# Nanobody mutations at the surface of an archaeal dihydroneopterin aldolase

The nanobody covers a patch of an archaeal dihydroneopterin aldolase where a short strand, with exposed backbone and a proline, lies between two helical stretches and near a loop. All structures and outcomes here are computed, so every effect on binding is a prediction rather than a laboratory result.

Target sequence: MIDPARKYFHCTDRERAIFESGIKLGAIFHQYTGVPINESNREDIERTIEKSVMLQPFVKSVSVSINIDGHGNTSFRYMSLSGDMLDVRLTIKYKDQEVNARMQYMQDLDYPLMYLEE

Starting nanobody: QVQLVETGGGLVQAGGSLRLSCVASGGTFTAKFAGWFRQAPGKERDFVAGIIVTADFPYYQDSVKGRFTISRDNAKNTVYLQMNSLKPEDTAVYYCKANITLPSSPGEIIEVWGRGTLVTVSS

Folding the sequences together gives this model.
């Protein structure tokens, strides 16, 4: 694994992996909210986000699930992708460290929370 | 302030072609999404085609797949919609939409719409 930015980081490998996981989840939220979506294109958009994220450094795996149920009334109407629709699971591997992170709408917080799993 | 201006609309016979252009001006920005919607008389505005810019991923409403092609020219801040094999049911006002960020607020997504261009397809 080539890491030309390593000299700028003054942290443990685990701290680096956690940092990278936060950046990736934040980027997914920022880059894709607002995109027109409905049931007819939902799976294509899920796979497209996954493929784009897999190109980023240190990403071992990513799973994107977009829940549009209860946000629209027909498959023909397009809605804007919002953060409360996203359920993203991300595994970052940096050297020997693996970090699992998730972005998930938490109904009790009314917020698409980004957090570490386990 | 960023503005979108559509051009290229007009009257065309069924089976014909038109190319719409959407030019963005009025400042420095980063595009996250650019696309086209249309509104036929008495109908709601509906998605036609878009590009998820960060993934370089074009996608289309089913009824226009194979007939319409969306593309971008970053150097000109322009998005195009090539419309081939036009049908009378394609008659609508076509609107350009972009989701952008400004350098001053890179975490804030701003949605911008054009004023629209009329496309009329006669039988």
């Amino acid at each position: 694994m080539i890491d030309p930015a390593r000299k700028y980081f003054h942290c443990t490998d685990r701290e680096r992996a956690i940092f990278e996981s936060g950046i990736k989840l934040g980027a997914i939220f920022h880059q894709y909210t607002g995109v027109p979506i409905n049931e007819s294109n939902r799976e294509d958009i899920e796979r497209t986000i996954e493929k784009s994220v897999m190109l980023q450094p240190f990403v071992k795996s990513v799973s994107v699930s977009i829940n549009i149920d209860g946000h629209g009334n027909t498959s023909f109407r397009y809605m804007s992708l919002s953060g409360d629709m996203l359920d993203v699971r991300l595994t970052i591997k940096y050297k020997d460290q693996e970090v699992n992170a998730r972005m998930q709408y938490m109904q009790d917080l009314d917020y698409p929370l980004m957090y570490l799993e386990e | 302030q960023v503005q979108l201006v559509e051009t290229g609309g007009g009257l065309v016979q069924a089976g014909g072609s038109l190319r719409l252009s959407c030019v963005a001006s009025g400042g420095t920005f980063t595009a996250k999404f650019a696309g086209w919607f249309r509104q036929a008389p008495g109908k709601e505005r509906d998605f036609v085609a878009g590009i998820i810019v960060t993934a370089d991923f074009p996608y289309y409403q089913d009824s226009v797949k194979g007939r319409f092609t969306i593309s971008r020219d970053n150097a000109k801040n322009t998005v195009y919609l090539q419309m081939n094999s036009l049908k009378p049911e394609d008659t609508a006002v076509y609107y350009c939409k972009a989701n952008i960020t400004l350098p001053s607020s890179p975490g804030e997504i701003i949605e911008v719409w054009g004023r629209g261009t009329l496309v009329t397809v006669s039988s």

Numbering runs sequentially along each chain and follows no antibody scheme. In the starting model, binder Phe33 rests on target Val35 and Pro36, while Tyr59 and Asn99 hydrogen bond to the backbone of target Pro36 and Gly34, respectively. Each variant is made from, and compared with, the best design so far, called the current lead. All mutations are in the binder.

## Lysine 32 to leucine

Changing lysine 32 to leucine in CDR1 is predicted to be helpful, and this variant becomes the current lead. Both side chains only graze target His30 and Gln31, but binder Phe37 now meets target Tyr78, and binder Phe57 meets target Asp44. Removing a charge at the rim may let the nanobody settle closer, though the local contacts do not explain the gain.

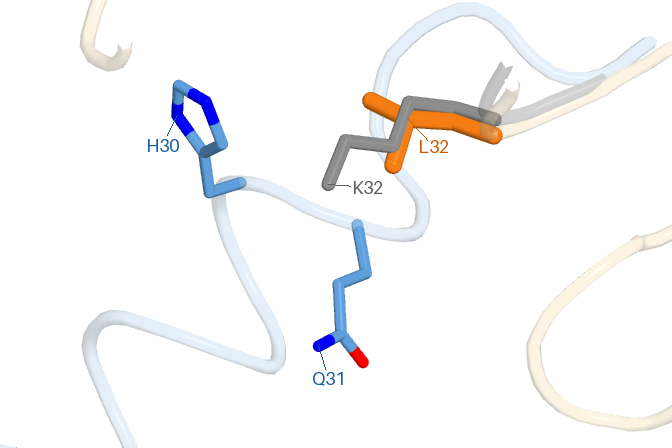
Lysine 32 to leucine beside target His30 and Gln31, with the old side chain gray, the new one orange and target residues blue. Here and below, any dashes link polar atoms that lie close in one sampled model; the description keeps to bonds found in a majority of the models.

## Phenylalanine 33 to leucine, tyrosine 59 to glutamine

Together, phenylalanine 33 to leucine in CDR1 and tyrosine 59 to glutamine in CDR2 rank far lower. Leu33 lies against target Gly34 and Val35, leaving Pro36. Gln59 keeps the backbone hydrogen bond and the Ile45 contact but loses Asn41. Binder Phe37 also leaves target Pro36 and Tyr78, and binder Ile52 leaves Ile45, suggesting that the center of the interface loosens without the two rings.

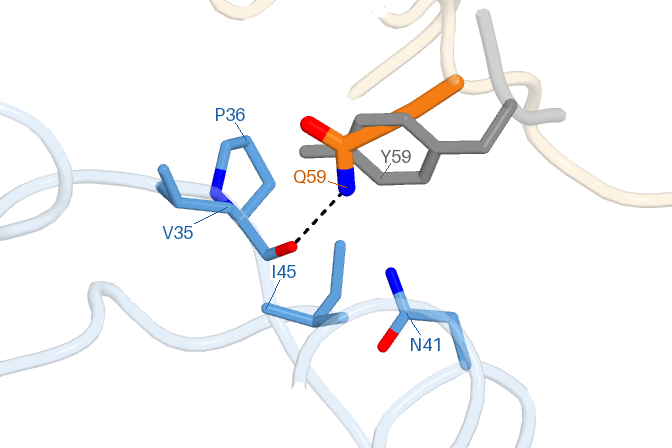
Tyrosine 59 to glutamine, with target Val35, Pro36, Asn41 and Ile45.

## Tyrosine 59 to asparagine

Tyrosine 59 to asparagine is predicted to be very harmful, and the nanobody cannot be placed reliably. Tyrosine bonds to the backbone of target Pro36 while covering Asn41 and Ile45. Asparagine can also form hydrogen bonds, but is probably too short to do both jobs.

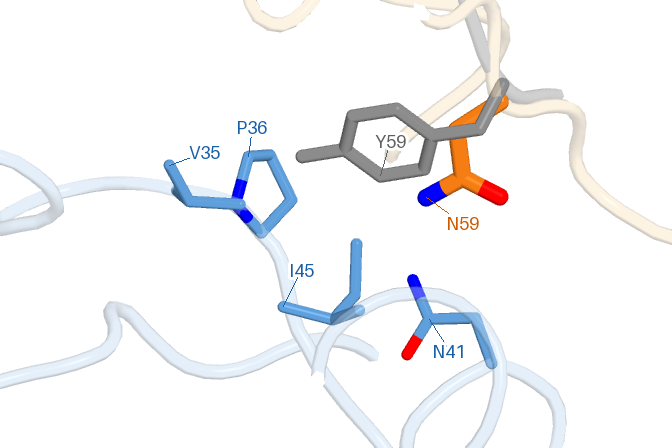
Tyrosine 59 to asparagine near target Pro36, Asn41 and Ile45.

## Alanine 55 to tyrosine

With alanine 55 to tyrosine in CDR2, the design ranks much lower and its binding mode becomes uncertain. Alanine sits just within reach of target Tyr32, Thr48 and Ser52. The gap beside these helical residues may be too small for a ring.

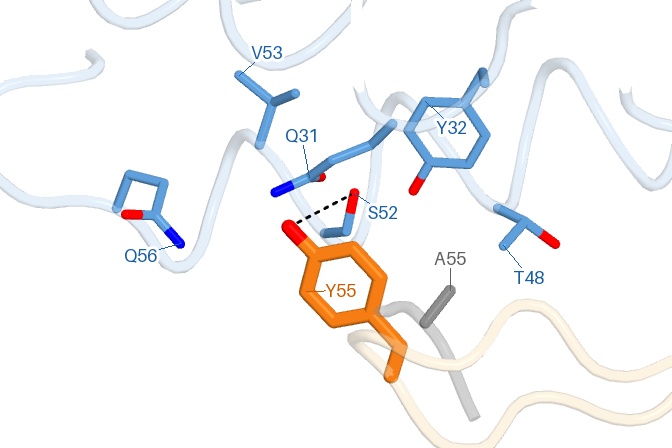
Alanine 55 to tyrosine, facing target Tyr32, Thr48 and Ser52.

## Phenylalanine 33 to leucine

On its own, phenylalanine 33 to leucine ranks far below the current lead and yields no dependable model of the complex. Leucine is still hydrophobic, but lacks the flat face that phenylalanine offers target Val35 and Pro36. This mutation suffices for a large predicted loss even with Tyr59 intact.

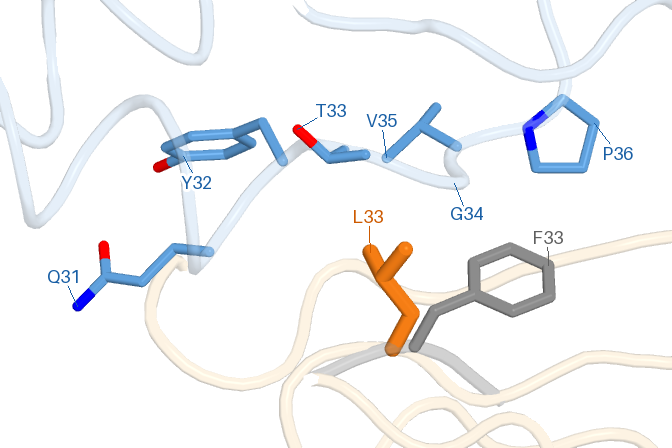
Phenylalanine 33 to leucine along target Gly34, Val35 and Pro36.

## Isoleucine 109 to valine

Isoleucine 109 to valine in CDR3 is predicted to be harmless but brings no gain, so the current lead stays. Isoleucine presses against target His30, which the shorter valine only brushes. That contact appears to contribute little.

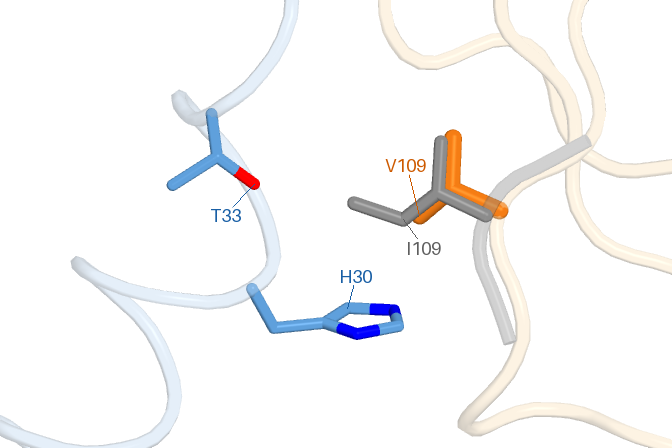
Isoleucine 109 to valine beside target His30 and Thr33.

## Tyrosine 59 to glutamine

A large predicted loss follows tyrosine 59 to glutamine alone, leaving the nanobody's position in doubt. Glutamine reaches the backbone of target Pro36 in the earlier double mutant, which also fares badly. A hydrogen bond therefore seems insufficient without a ring against target Asn41 and Ile45.

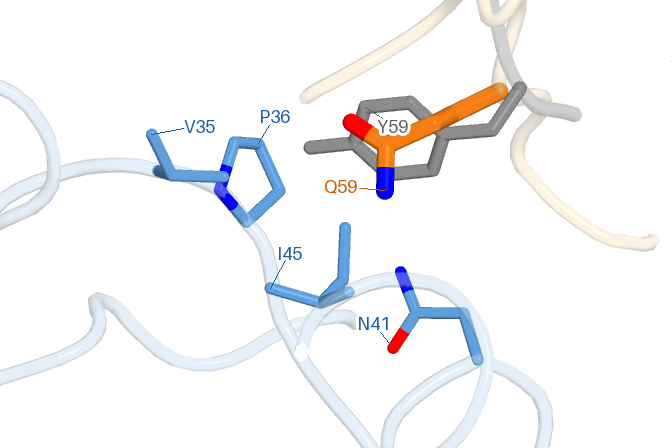
Tyrosine 59 to glutamine among target Val35, Pro36, Asn41 and Ile45.

## Phenylalanine 33 to methionine

Replacing phenylalanine 33 with methionine is predicted to be strongly harmful, with no trustworthy placement on the target. Methionine is long and nonpolar, but flexible. Its loss, like leucine's, suggests that target Val35 and Pro36 suit a rigid aromatic surface.

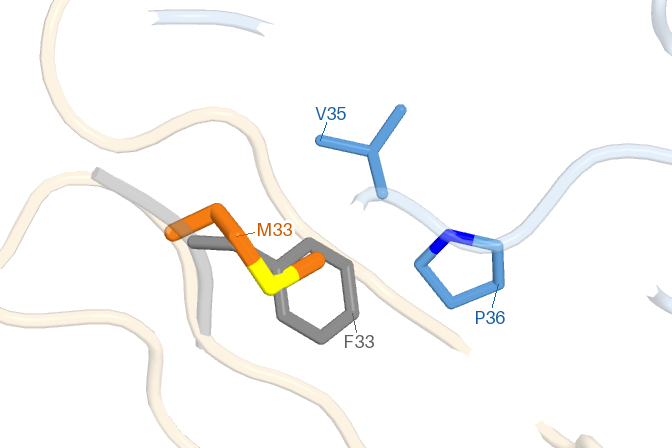
Phenylalanine 33 to methionine, laid onto the earlier design's pose, with target Val35 and Pro36.

## Leucine 32 to glycine

The leucine 32 to glycine variant ranks far lower, and the complex is no longer modelled with confidence. Leucine's light touch on target His30 and Gln31 hardly accounts for this. Glycine may instead make CDR1 too flexible to hold the neighboring Phe33 in place.

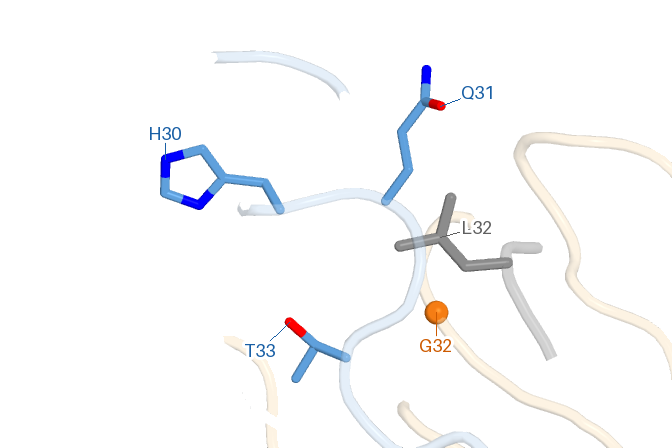
Leucine 32 to glycine near target His30, Gln31 and Thr33.

## Phenylalanine 33 to asparagine, phenylalanine 57 to arginine

Combining phenylalanine 33 to asparagine with phenylalanine 57 to arginine in CDR2 is predicted to be very harmful. No reliable arrangement emerges. Polar groups replace one ring on target Val35 and Pro36 and another on Asp44 and Thr48. Arginine could in principle pair with Asp44, but the sensitivity of position 33 prevents judging it separately.

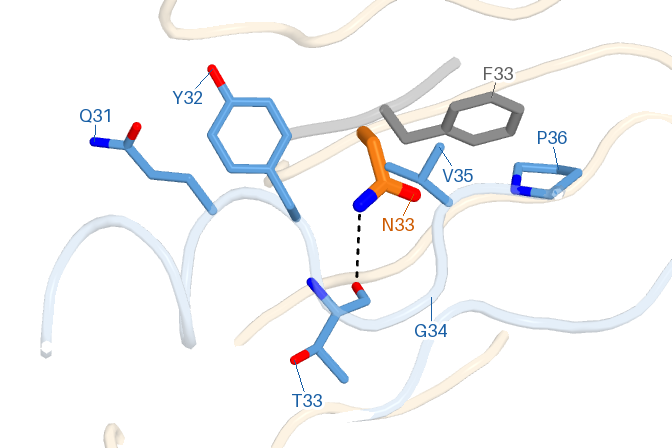
Phenylalanine 33 to asparagine beside the target stretch from Gln31 to Pro36.

## Leucine 32 to phenylalanine

Leucine 32 to phenylalanine ranks about level with the current lead and is not carried forward. The ring makes fuller contact with target Gln31, while binder Thr54 loses its own contact there. Binder Lys97 gains a hydrogen bond to the backbone of target Gly34. These changes may roughly cancel.

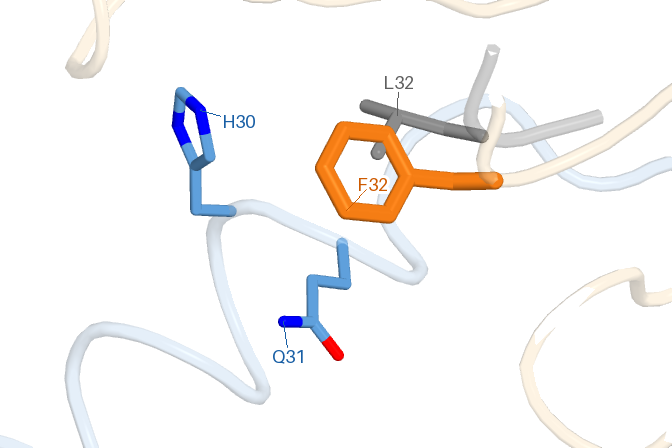
Leucine 32 to phenylalanine next to target His30 and Gln31.

## Leucine 32 to isoleucine, phenylalanine 33 to tyrosine

Leucine 32 to isoleucine, paired with phenylalanine 33 to tyrosine, ranks much lower and leaves the docking unresolved. Isoleucine branches close to the backbone and might reshape CDR1 near target His30 and Gln31. Tyrosine adds a hydroxyl that may find no partner near target Val35 and Pro36. Either could be responsible.

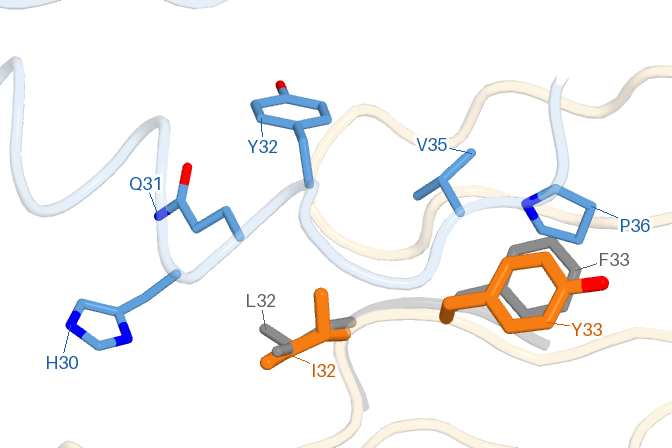
Leucine 32 to isoleucine and phenylalanine 33 to tyrosine, with target His30, Gln31, Tyr32, Val35 and Pro36.

## Glycine 107 to alanine, glutamate 111 to tyrosine

In CDR3, glycine 107 to alanine with glutamate 111 to tyrosine ranks higher, and both enter the current lead. Position 107 still just skims target His30. Tyr111 lies against target Gly34, which glutamate scarcely reached; glycine's lack of a side chain leaves room for a ring over the backbone. Binder Tyr59 adds packing against target Pro36, while binder Glu44 loses its salt bridge to target Arg77. The new ring is a plausible cause of the gain, but neither mutation is tested alone.

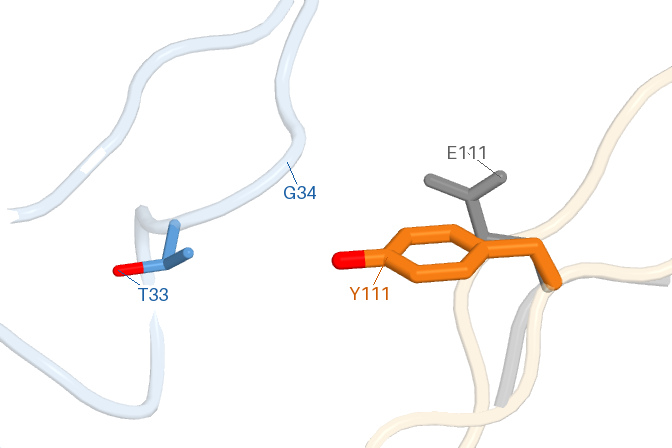
Glutamate 111 to tyrosine beside target Thr33 and Gly34.

## Isoleucine 109 to threonine

Isoleucine 109 to threonine is predicted to be neutral, leaving the current lead unchanged. Like valine, threonine retains only a glancing contact with target His30. This position seems to tolerate a smaller side chain, whether polar or not.

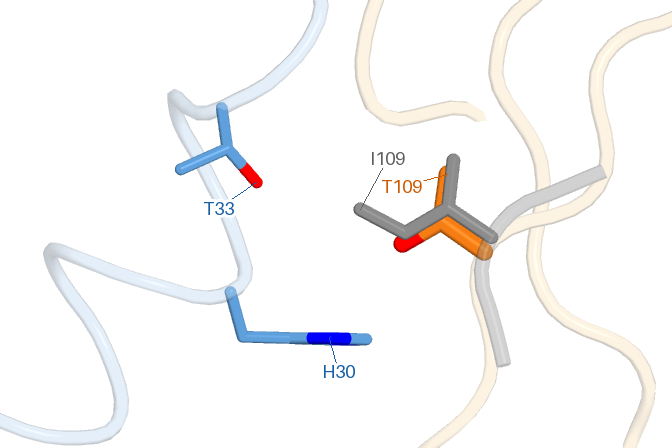
Isoleucine 109 to threonine near target His30 and Thr33.

## Threonine 54 to valine

Threonine 54 to valine in CDR2 is predicted to be helpful and gives the new current lead. Valine keeps the contact with target Gln31 and adds one with Tyr32. It has nearly threonine's shape, with a methyl replacing the hydroxyl, which probably suits the target's aromatic ring better.

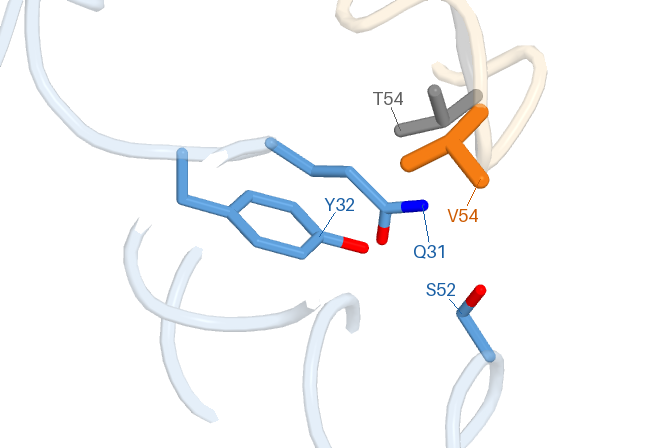
Threonine 54 to valine, with target Gln31, Tyr32 and Ser52.

## Alanine 55 to isoleucine, tyrosine 111 to phenylalanine

The pairing of alanine 55 to isoleucine and tyrosine 111 to phenylalanine ranks far lower, without a convincing bound structure. Isoleucine adds bulk near target Tyr32, Thr48 and Ser52, while phenylalanine keeps the ring that covers Gly34 but drops its hydroxyl. Crowding at 55 would fit the earlier tyrosine result, although an effect at 111 cannot be excluded.

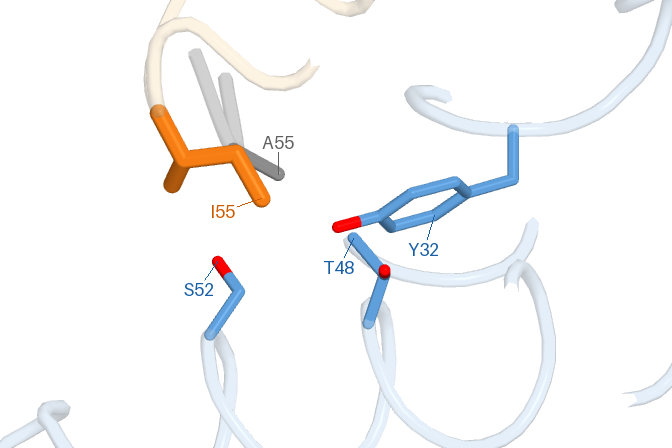
Alanine 55 to isoleucine, laid onto the earlier design's pose, with target Tyr32, Thr48 and Ser52.

## Lysine 97 to glutamine, alanine 107 to serine

Lysine 97 to glutamine and alanine 107 to serine, both in CDR3, are predicted to be harmless together but no improvement, and neither is kept. Position 97 loses its faint contact with target Gly34, and serine stays at the fringe of His30. Both positions appear peripheral.

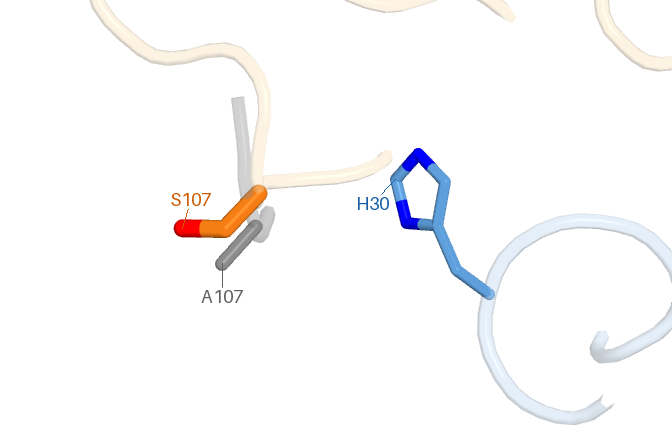
Alanine 107 to serine beside target His30.

## Isoleucine 52 to phenylalanine, phenylalanine 57 to proline

Making isoleucine 52 to phenylalanine and phenylalanine 57 to proline in CDR2 is predicted to be very harmful, and the bound orientation becomes unclear. A ring at 52 may overfill the space beside target Tyr32 and Val35. Proline removes the ring lying on target Asp44 and Thr48 and may distort the loop. The two effects cannot be separated.

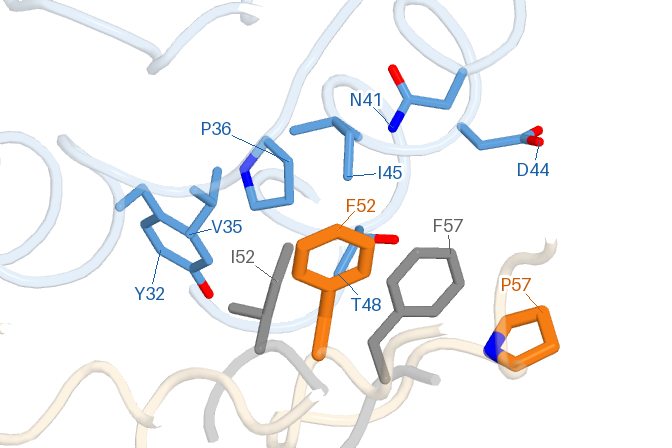
Isoleucine 52 to phenylalanine and phenylalanine 57 to proline, with target Tyr32, Val35, Asp44 and Thr48.

## The resulting design

The best design carries lysine 32 to leucine, threonine 54 to valine, glycine 107 to alanine and glutamate 111 to tyrosine. It ranks far higher than the start, and its interface is predicted with confidence.

Final nanobody: QVQLVETGGGLVQAGGSLRLSCVASGGTFTALFAGWFRQAPGKERDFVAGIIVVADFPYYQDSVKGRFTISRDNAKNTVYLQMNSLKPEDTAVYYCKANITLPSSPAEIIYVWGRGTLVTVSS

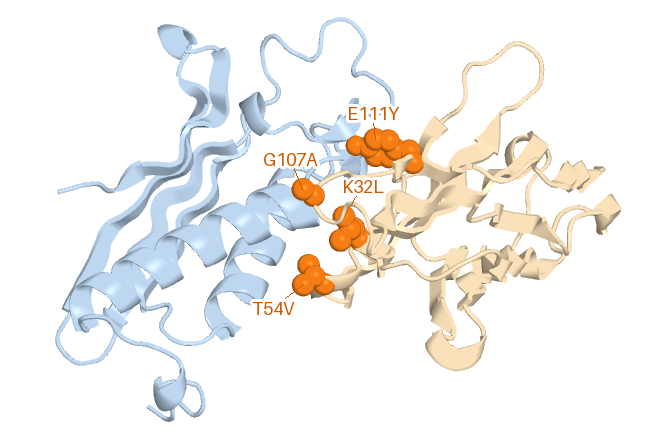
The final complex, with the target pale blue, the binder pale orange and side chains that differ from the start as orange spheres.

## What the target wants from a binder

The predictions favor aromatic rings and backbone hydrogen bonds around the target strand from Gly34 to Pro36. Binder Phe33 covers Val35 and Pro36, and Tyr59 bonds to the Pro36 backbone while lying against Asn41 and Ile45. These two have the clearest support from single mutations. Binder Asn99 bonds to Gly34 and framework residues Phe37 and Phe47 contact Pro36 and Tyr78, though none of these three is varied.

Around that center, the models favor nonpolar side chains: leucine or phenylalanine at binder position 32 and valine at 54, near target Gln31. Tyrosine at 111 belongs to a favorable pair, while Ile52 and Phe57 are worth keeping on the weaker evidence of double mutants. Positions 97, 107 and 109 tolerate the modest changes tried.

The predictions argue against nonaromatic replacements at 33 or 59, glycine at 32 and bulky side chains in place of Ala55.